The target is a bacterial protein of the NIPSNAP family. Its site is a largely helical surface, mixing nonpolar and charged side chains, with strands and loops alongside.

Target sequence: MYQLRIYKVNPEKREAFHDRFKNHAMRIMQKYEFSMVAMWESFTEHDLEFIYILDWPDIETMKIQWEAFLADQEWIDIKKKMDLDIGEPVLQVTDRILNPIEYSPISTIQVP

The starting design is an 88-residue minibinder: NLTEEEEEEAIRRFRKILKKLRKAAKKAEESGDIKELMEIIVEGLKLMKKIEKHKGLSKRLKKILKEFRKLVREIFKKVIGDSDNYYP

Computed backbone of the complex, before any changes:
Amino acid sequence: MYQLRIYKVNPEKREAFHDRFKNHAMRIMQKYEFSMVAMWESFTEHDLEFIYILDWPDIETMKIQWEAFLADQEWIDIKKKMDLDIGEPVLQVTDRILNPIEYSPISTIQVP
Amino acid sequence: NLTEEEEEEAIRRFRKILKKLRKAAKKAEESGDIKELMEIIVEGLKLMKKIEKHKGLSKRLKKILKEFRKLVREIFKKVIGDSDNYYP
Repeated sequence: MYQLRIYKVNPEKREAFHDRFKNHAMRIMQKYEFSMVAMWESFTEHDLEFIYILDWPDIETMKIQWEAFLADQEWIDIKKKMDLDIGEPVLQVTDRILNPIEYSPISTIQVP
Repeated sequence: NLTEEEEEEAIRRFRKILKKLRKAAKKAEESGDIKELMEIIVEGLKLMKKIEKHKGLSKRLKKILKEFRKLVREIFKKVIGDSDNYYP
């Protein structure tokens, strides 16, 4: 199963968001065994969106790994510092569970 | 598929992890320090991921993986508390 994540990002904090995600979130997600599939950026008239897909074996595994990630002291400290320095760049999170569809050109994703 | 020997070792390893988690959760409840608890959770997550790469897991393996996930969820609820923010 896949998890679609859509962040509405404050455009004025775009660089700080990407620095945090690239330099910290990715590494800490790997520590807790997250499987990142892909990441995209999308611009709308009023919004900057950051979009990514995670691969999970099941919903219960997803829940415990997310809880572990969010409880990580290094991550807590990184988010706290950025919020104090410039404010939190992520304004809204949309979350979707995606199930593969057989007739899709890509029904399961293999990451080298 | 795991061999019978690999399966038995994985089960022994998870039983040890479950025992360590229960002890570490009690210590964390008393001290407020979750460092050791988080290290054991990481150990369990790494082993679970290694096992879940194999197809056709036995009922015994599926059961002990379920016990691990359930225990971790209970520990978070009791010791760490719920998180209301699911984002990096």

The binder's second and third helices lie against target Tyr32, Glu33 and the stretch from Pro57 to Ala71. Its tail ends in Pro88, which sits in a target pocket lined by Tyr7, Phe21, Met29, Trp66 and their neighbours. All structures here are computed, and every change in binding is a prediction rather than a measurement. Each variant makes substitutions in the best design so far.

What happens with aspartate in place of Tyr86 and arginine in place of Pro88, both in the tail? The pair is predicted to improve binding and is carried forward. Asp86 gives up the tyrosine's contacts with target Arg5 and Leu70, while Arg88 lies outside the pocket, hydrogen bonding to the backbone of target Val90. The backbone of binder Tyr87 now bonds to target Arg5. The rearranged tail may account for the gain, but neither substitution can be credited alone.

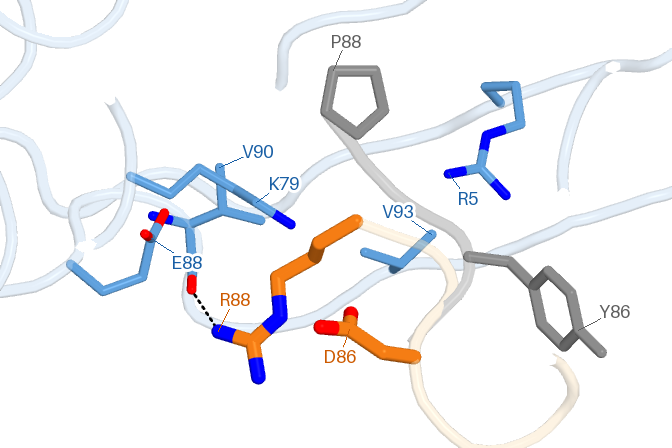
Arginine in place of Pro88 and aspartate in place of Tyr86 near target Arg5, Glu88 and Val90, with the old binder laid onto the new pose, old side chains gray, new ones orange and target residues blue. Only one of the repeated predictions is pictured each time, with dashes for its possible hydrogen bonds; the text follows the consensus of the predictions, so the two can differ.

What about tyrosine in place of Leu45 and serine in place of Arg69 on the helices, with leucine for Ser83 and methionine for Arg88 in the tail? This variant is predicted to bind far more weakly, and no reliable placement emerges. Leu45 rests against target Tyr32, Ile64 and Gln65, where tyrosine may be too bulky, though any of the substitutions could contribute.

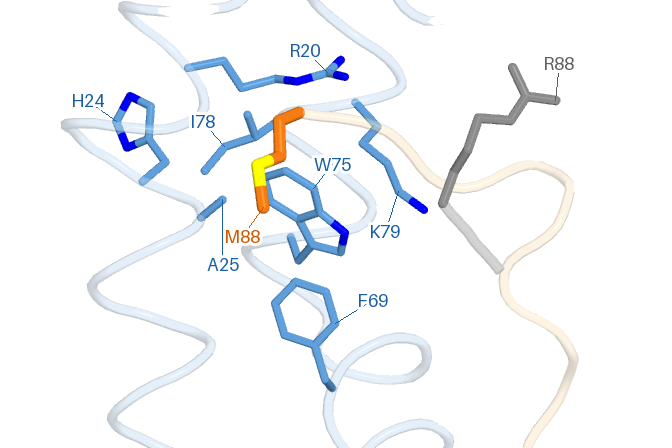
Methionine in place of Arg88, with the variant laid onto the earlier pose near target Arg20, Phe69 and Trp75.

How does the second helix take phenylalanine in place of Ile41 and glutamine in place of Lys49? The result is a poorer predicted binder. Phe41 reaches target Ile64, Gln65 and Ala68, but binder Leu45 loses target Tyr32. Gln49 also lacks the lysine's hydrogen bonds to target Ser35 and the Glu33 backbone. These losses plausibly outweigh the added packing.

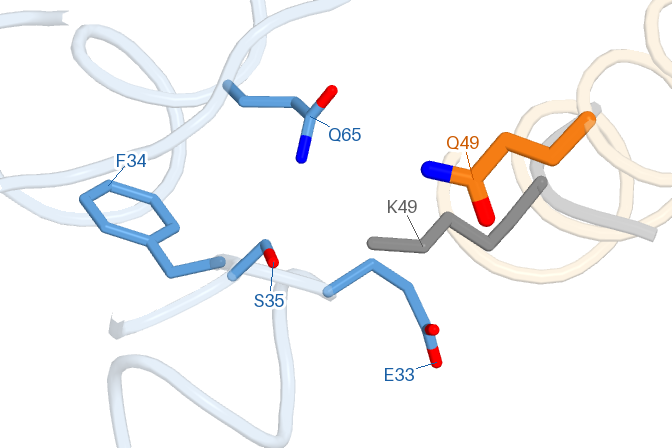
Glutamine in place of Lys49, beside target Glu33, Ser35 and Gln65.

What follows from arginine in place of loop residue Ile34, with phenylalanine for Met38, asparagine for Arg69 and tyrosine for Ile80 on the helices? Together they are predicted to impair binding. Phe38 loses the methionine's contact with target Ala68, and the shorter Asn69 no longer reaches target Glu60, so the fit may be looser. Tyr80 still meets target Ala71, and Arg34 finds no lasting partner.

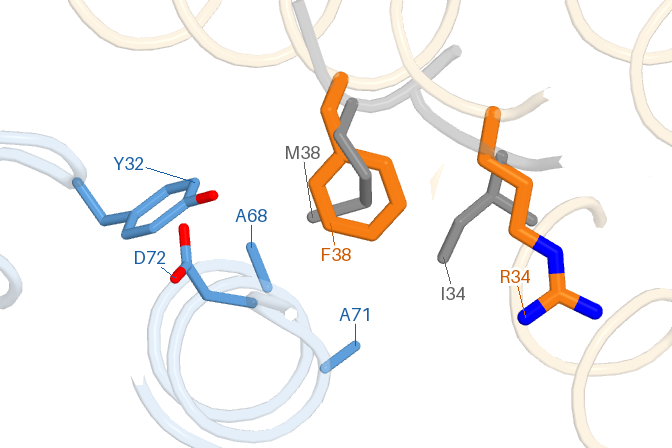
Phenylalanine in place of Met38 and arginine in place of Ile34, near target Tyr32, Ala68 and Ala71.

Does it matter if leucine stands in place of Lys46 on the second helix, and glutamate in place of Asp86 in the tail? The variant is a much poorer predicted binder. Leu46 touches target Glu33 as the lysine does, and Glu86 only grazes target Arg5 and Val93. Removing a positive charge beside an acid may cost something, but the contacts do not explain so large a drop.

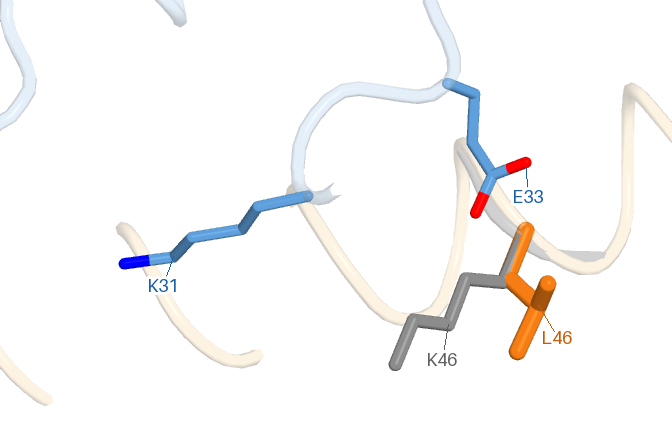
Leucine in place of Lys46, beside target Lys31 and Glu33.

And aspartate in place of both Glu52, on the second helix, and Ser83, in the tail? Predicted binding is about the same, so neither is kept. Glu52 sits near the like charge of target Asp58, whereas Asp52 touches target Pro57 but remains an acid. Position 83 stays clear of the target.

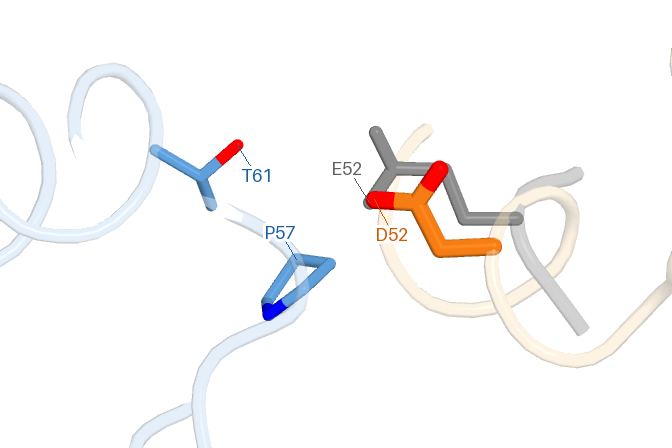
Aspartate in place of Glu52, near target Pro57 and Thr61.

What does leucine in place of Glu52 do, alongside lysine in place of Ile80 on the third helix? This variant is predicted to bind more tightly and becomes the best design so far. Leu52 lies against target Pro57, and binder Met48 gains target Thr61. Lys80 loses the isoleucine's contact with target Ala71 and merely brushes target Glu67. Trading an acid near target Asp58 for nonpolar packing seems the likelier benefit, though it is not tested alone.

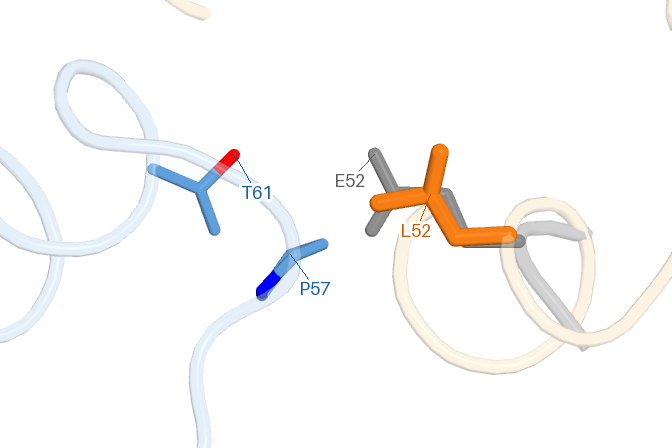
Leucine in place of Glu52, near target Pro57 and Thr61.

How do the helices fare with asparagine in place of Lys49 and lysine in place of Phe76? The substitutions are predicted to impair binding severely, leaving the binder's position uncertain. Lys49 supplies hydrogen bonds and a salt bridge around target Glu33, while Phe76 covers target Glu67, Ala68 and Ala71. Asparagine may be too short for the first role, and lysine too polar for the second.

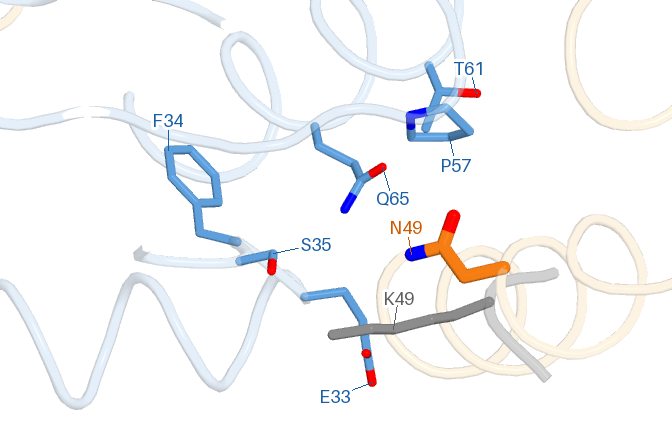
Asparagine in place of Lys49, with target Glu33, Ser35, Pro57 and Gln65.

What comes of lysine in place of Glu30 on the first helix, glutamine for Met38 and phenylalanine for Leu45 on the second, and proline for Arg88? Binding is predicted to be far weaker. Yet Pro88 returns to the pocket, Phe45 adds target Glu33 and Ala68 to its contacts, and Gln38 hydrogen bonds to target Tyr32 and the Ala71 backbone. Lys30 stays off the interface. Burying a polar group at 38 or crowding position 45 could be responsible; extra contacts are no guarantee of a gain.

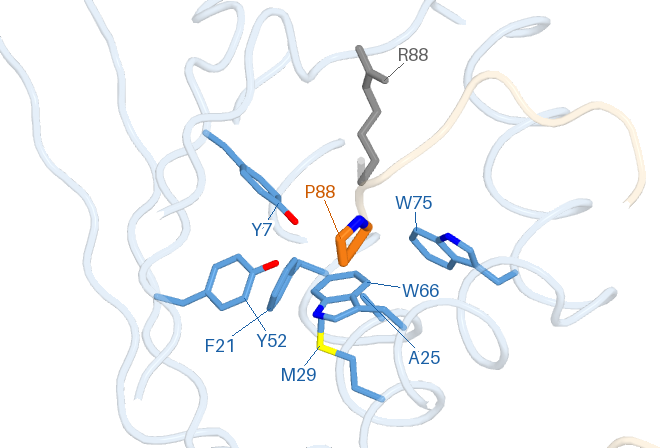
Proline in place of Arg88, among target Tyr7, Phe21, Met29, Trp66 and Trp75.

What if the helices carry alanine in place of Val42, isoleucine for Leu45, arginine for Lys49 and isoleucine for Phe76? This is a better predicted binder, and all four are carried forward. Arg49 keeps the hydrogen bond to the backbone of target Glu33, loses the salt bridge and the bond to target Ser35, and instead meets target Pro57 and bonds to target Gln65. Ile45 adds target Glu33, Ala42 retains the valine's contacts, and Ile76 still covers target Glu67 and Ala68. Binder Glu39 gains a salt bridge to target Lys31. Smaller side chains may let the helices settle, but individual contributions cannot be separated.

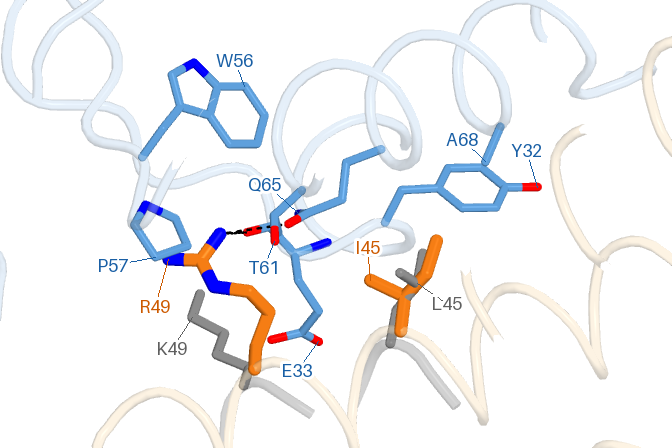
Arginine in place of Lys49 and isoleucine in place of Leu45, against target Tyr32, Glu33, Pro57 and Gln65.

Is anything altered by aspartate in place of Glu39 on the second helix and valine in place of Ser83? Predicted binding hardly moves, and the pair is set aside. The shorter acid still forms the salt bridge with target Lys31, and Val83, like the serine, has no stable partner.

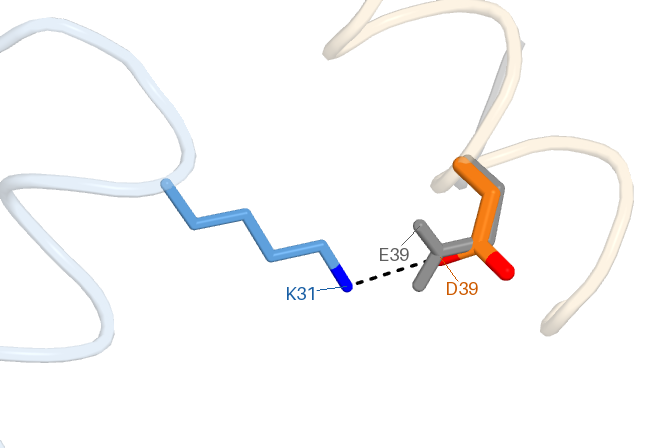
Aspartate in place of Glu39, beside target Lys31.

What about arginine in place of Ile45, with isoleucine in place of Asp86? The variant is predicted to bind much more weakly and cannot be placed with confidence. Asp86 only skims target Leu70, whereas Ile45 nestles among target Tyr32, Glu33, Ile64 and Gln65. A long, charged side chain in that packed position is the more probable cause.

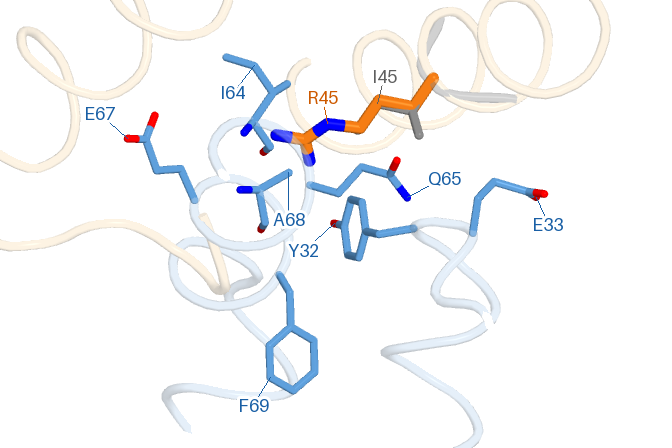
Arginine in place of Ile45, with the variant laid onto the earlier pose near target Tyr32, Ile64 and Gln65.

How does the design respond to leucine in place of both Arg49 and Lys80, with isoleucine for Asn85 and methionine for Arg88 in the tail? These are predicted to impair binding greatly. Leu49 touches target Glu33 and Pro57 but cannot make the arginine's hydrogen bonds, and binder Met48 and Leu52 lose target Thr61. Contacts at 80 and 85 are unchanged. Met88 fills the pocket, which apparently cannot offset the losses along the second helix.

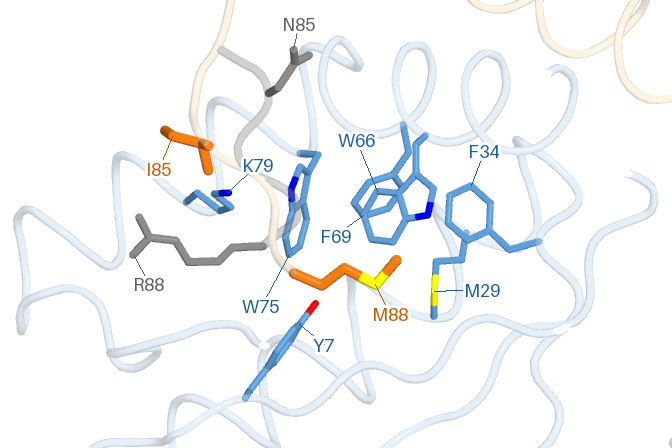
Methionine in place of Arg88 and isoleucine in place of Asn85, with target Tyr7, Met29, Trp66 and Trp75.

What is the effect of threonine in place of Asp84 and lysine in place of Asn85? Predicted binding stays level, and neither is adopted. Neither new tail residue holds on to the target. Binder Arg88 gains a salt bridge with target Glu88, to no evident benefit.

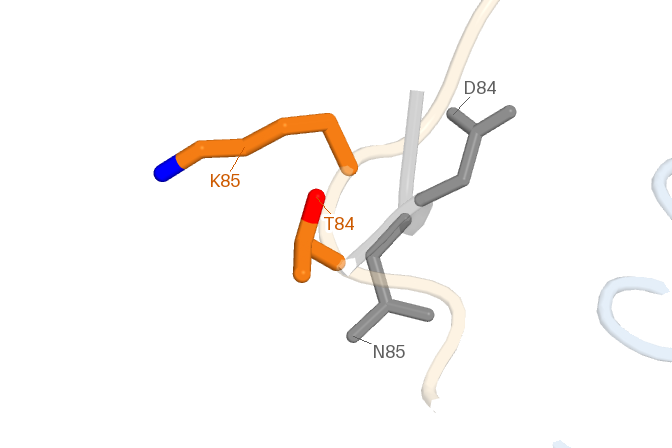
Lysine in place of Asn85 and threonine in place of Asp84, with no target residue near enough to draw.

What if the second helix has aspartate in place of Met38, histidine for Lys46, serine for Met48 and methionine for Arg49? The variant is predicted to bind more weakly, and the binder shifts. Asp38 leaves the patch formed by target Tyr32, Ala68 and Ala71, and His46 loses target Glu33. Ser48 now meets target Ile64, while Met49 lies against target Thr61 and Gln65 without hydrogen bonds. Losing nonpolar and polar anchors together may explain the shift.

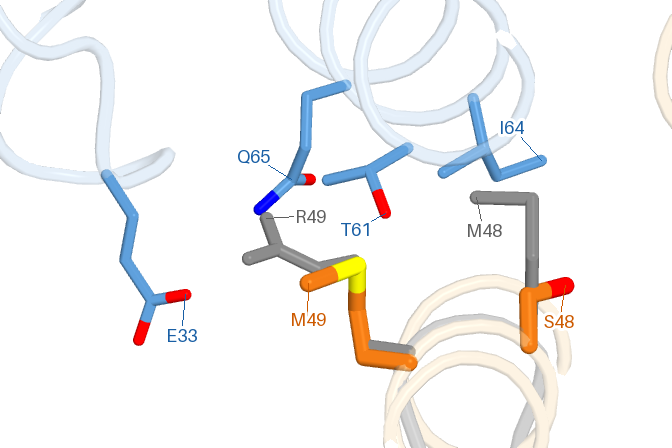
Methionine in place of Arg49 and serine in place of Met48 near target Thr61, Ile64 and Gln65, with the old binder laid onto the new pose.

Where do aspartate in place of Arg73, on the third helix, and tryptophan in place of Tyr87, in the tail, lead? Predicted binding is essentially unchanged, and the variant is not kept. Asp73 forfeits salt bridges to target Glu60 and Glu67 and puts a like charge near the latter. Trp87 exchanges target Arg5 and Leu70 for Gln92 and Val93. Perhaps those bridges contribute little, or the two substitutions cancel.

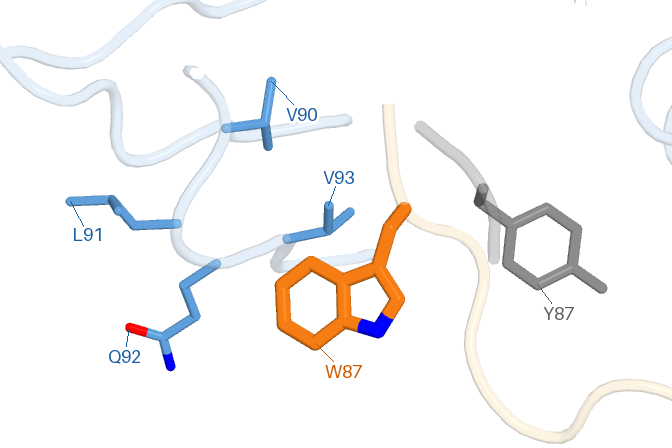
Tryptophan in place of Tyr87 near target Val90, Gln92 and Val93, with the old binder laid onto the new pose.

What happens with tyrosine in place of Asp86 and isoleucine in place of Arg88? The variant is predicted to bind about equally well, so the best design so far stands. Tyr86 meets target Trp66 and Leu70 and bonds through its backbone to target Arg5. Ile88 gives up target Val90 and enters the pocket. These richer contacts bring no clear advantage, and they do not reveal why.

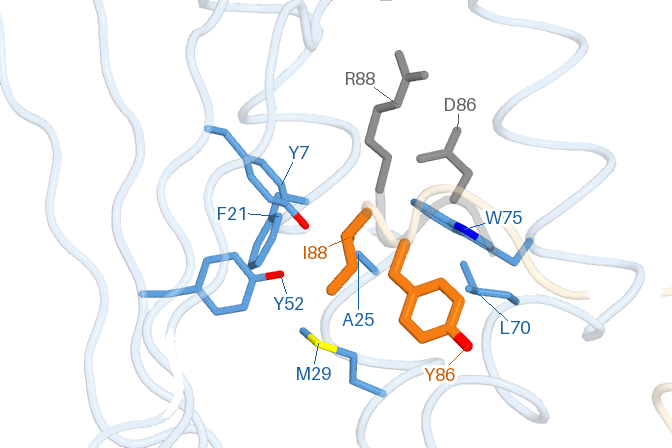
Isoleucine in place of Arg88 and tyrosine in place of Asp86, among target Tyr7, Phe21, Leu70 and Trp75.

The best design overall is: NLTEEEEEEAIRRFRKILKKLRKAAKKAEESGDIKELMEIIAEGIKLMRKILKHKGLSKRLKKILKEFRKLVREIIKKVKGDSDNDYR

It carries Ala42, Ile45, Arg49, Leu52, Ile76, Lys80, Asp86 and Arg88. It is predicted to bind far more tightly than the starting design, with a confidently modelled interface.

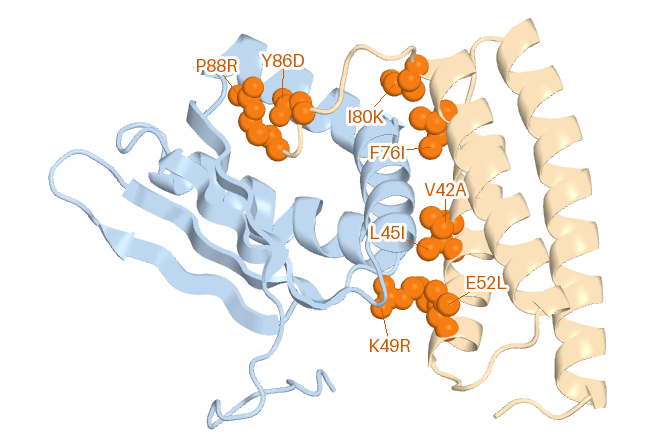
The whole final complex, with the target pale blue, the binder pale orange and side chains that differ from the start as orange spheres.

The predictions favor an interface carried by the binder's second helix and supported by its third, although every substitution is judged in company with others. They favor nonpolar side chains of modest bulk, Met38, Ala42, Ile45 and Ile76, over the surface around target Tyr32, Ile64 and Ala68, and leucine at 52 against target Pro57. Binder position 49 appears to need a long, positive hydrogen bond donor near target Glu33, with Lys46 beside it and either acid at 39 facing target Lys31.

Variants with aromatic or charged residues at 45, polar or aromatic ones at 38, uncharged ones at 49, lysine at 76, or replacements for Lys46 or Arg69 are all poorer predicted binders, so those choices are best avoided. The tail looks more tolerant, and filling the target's aromatic pocket from position 88 brings no predicted gain in the combinations tried.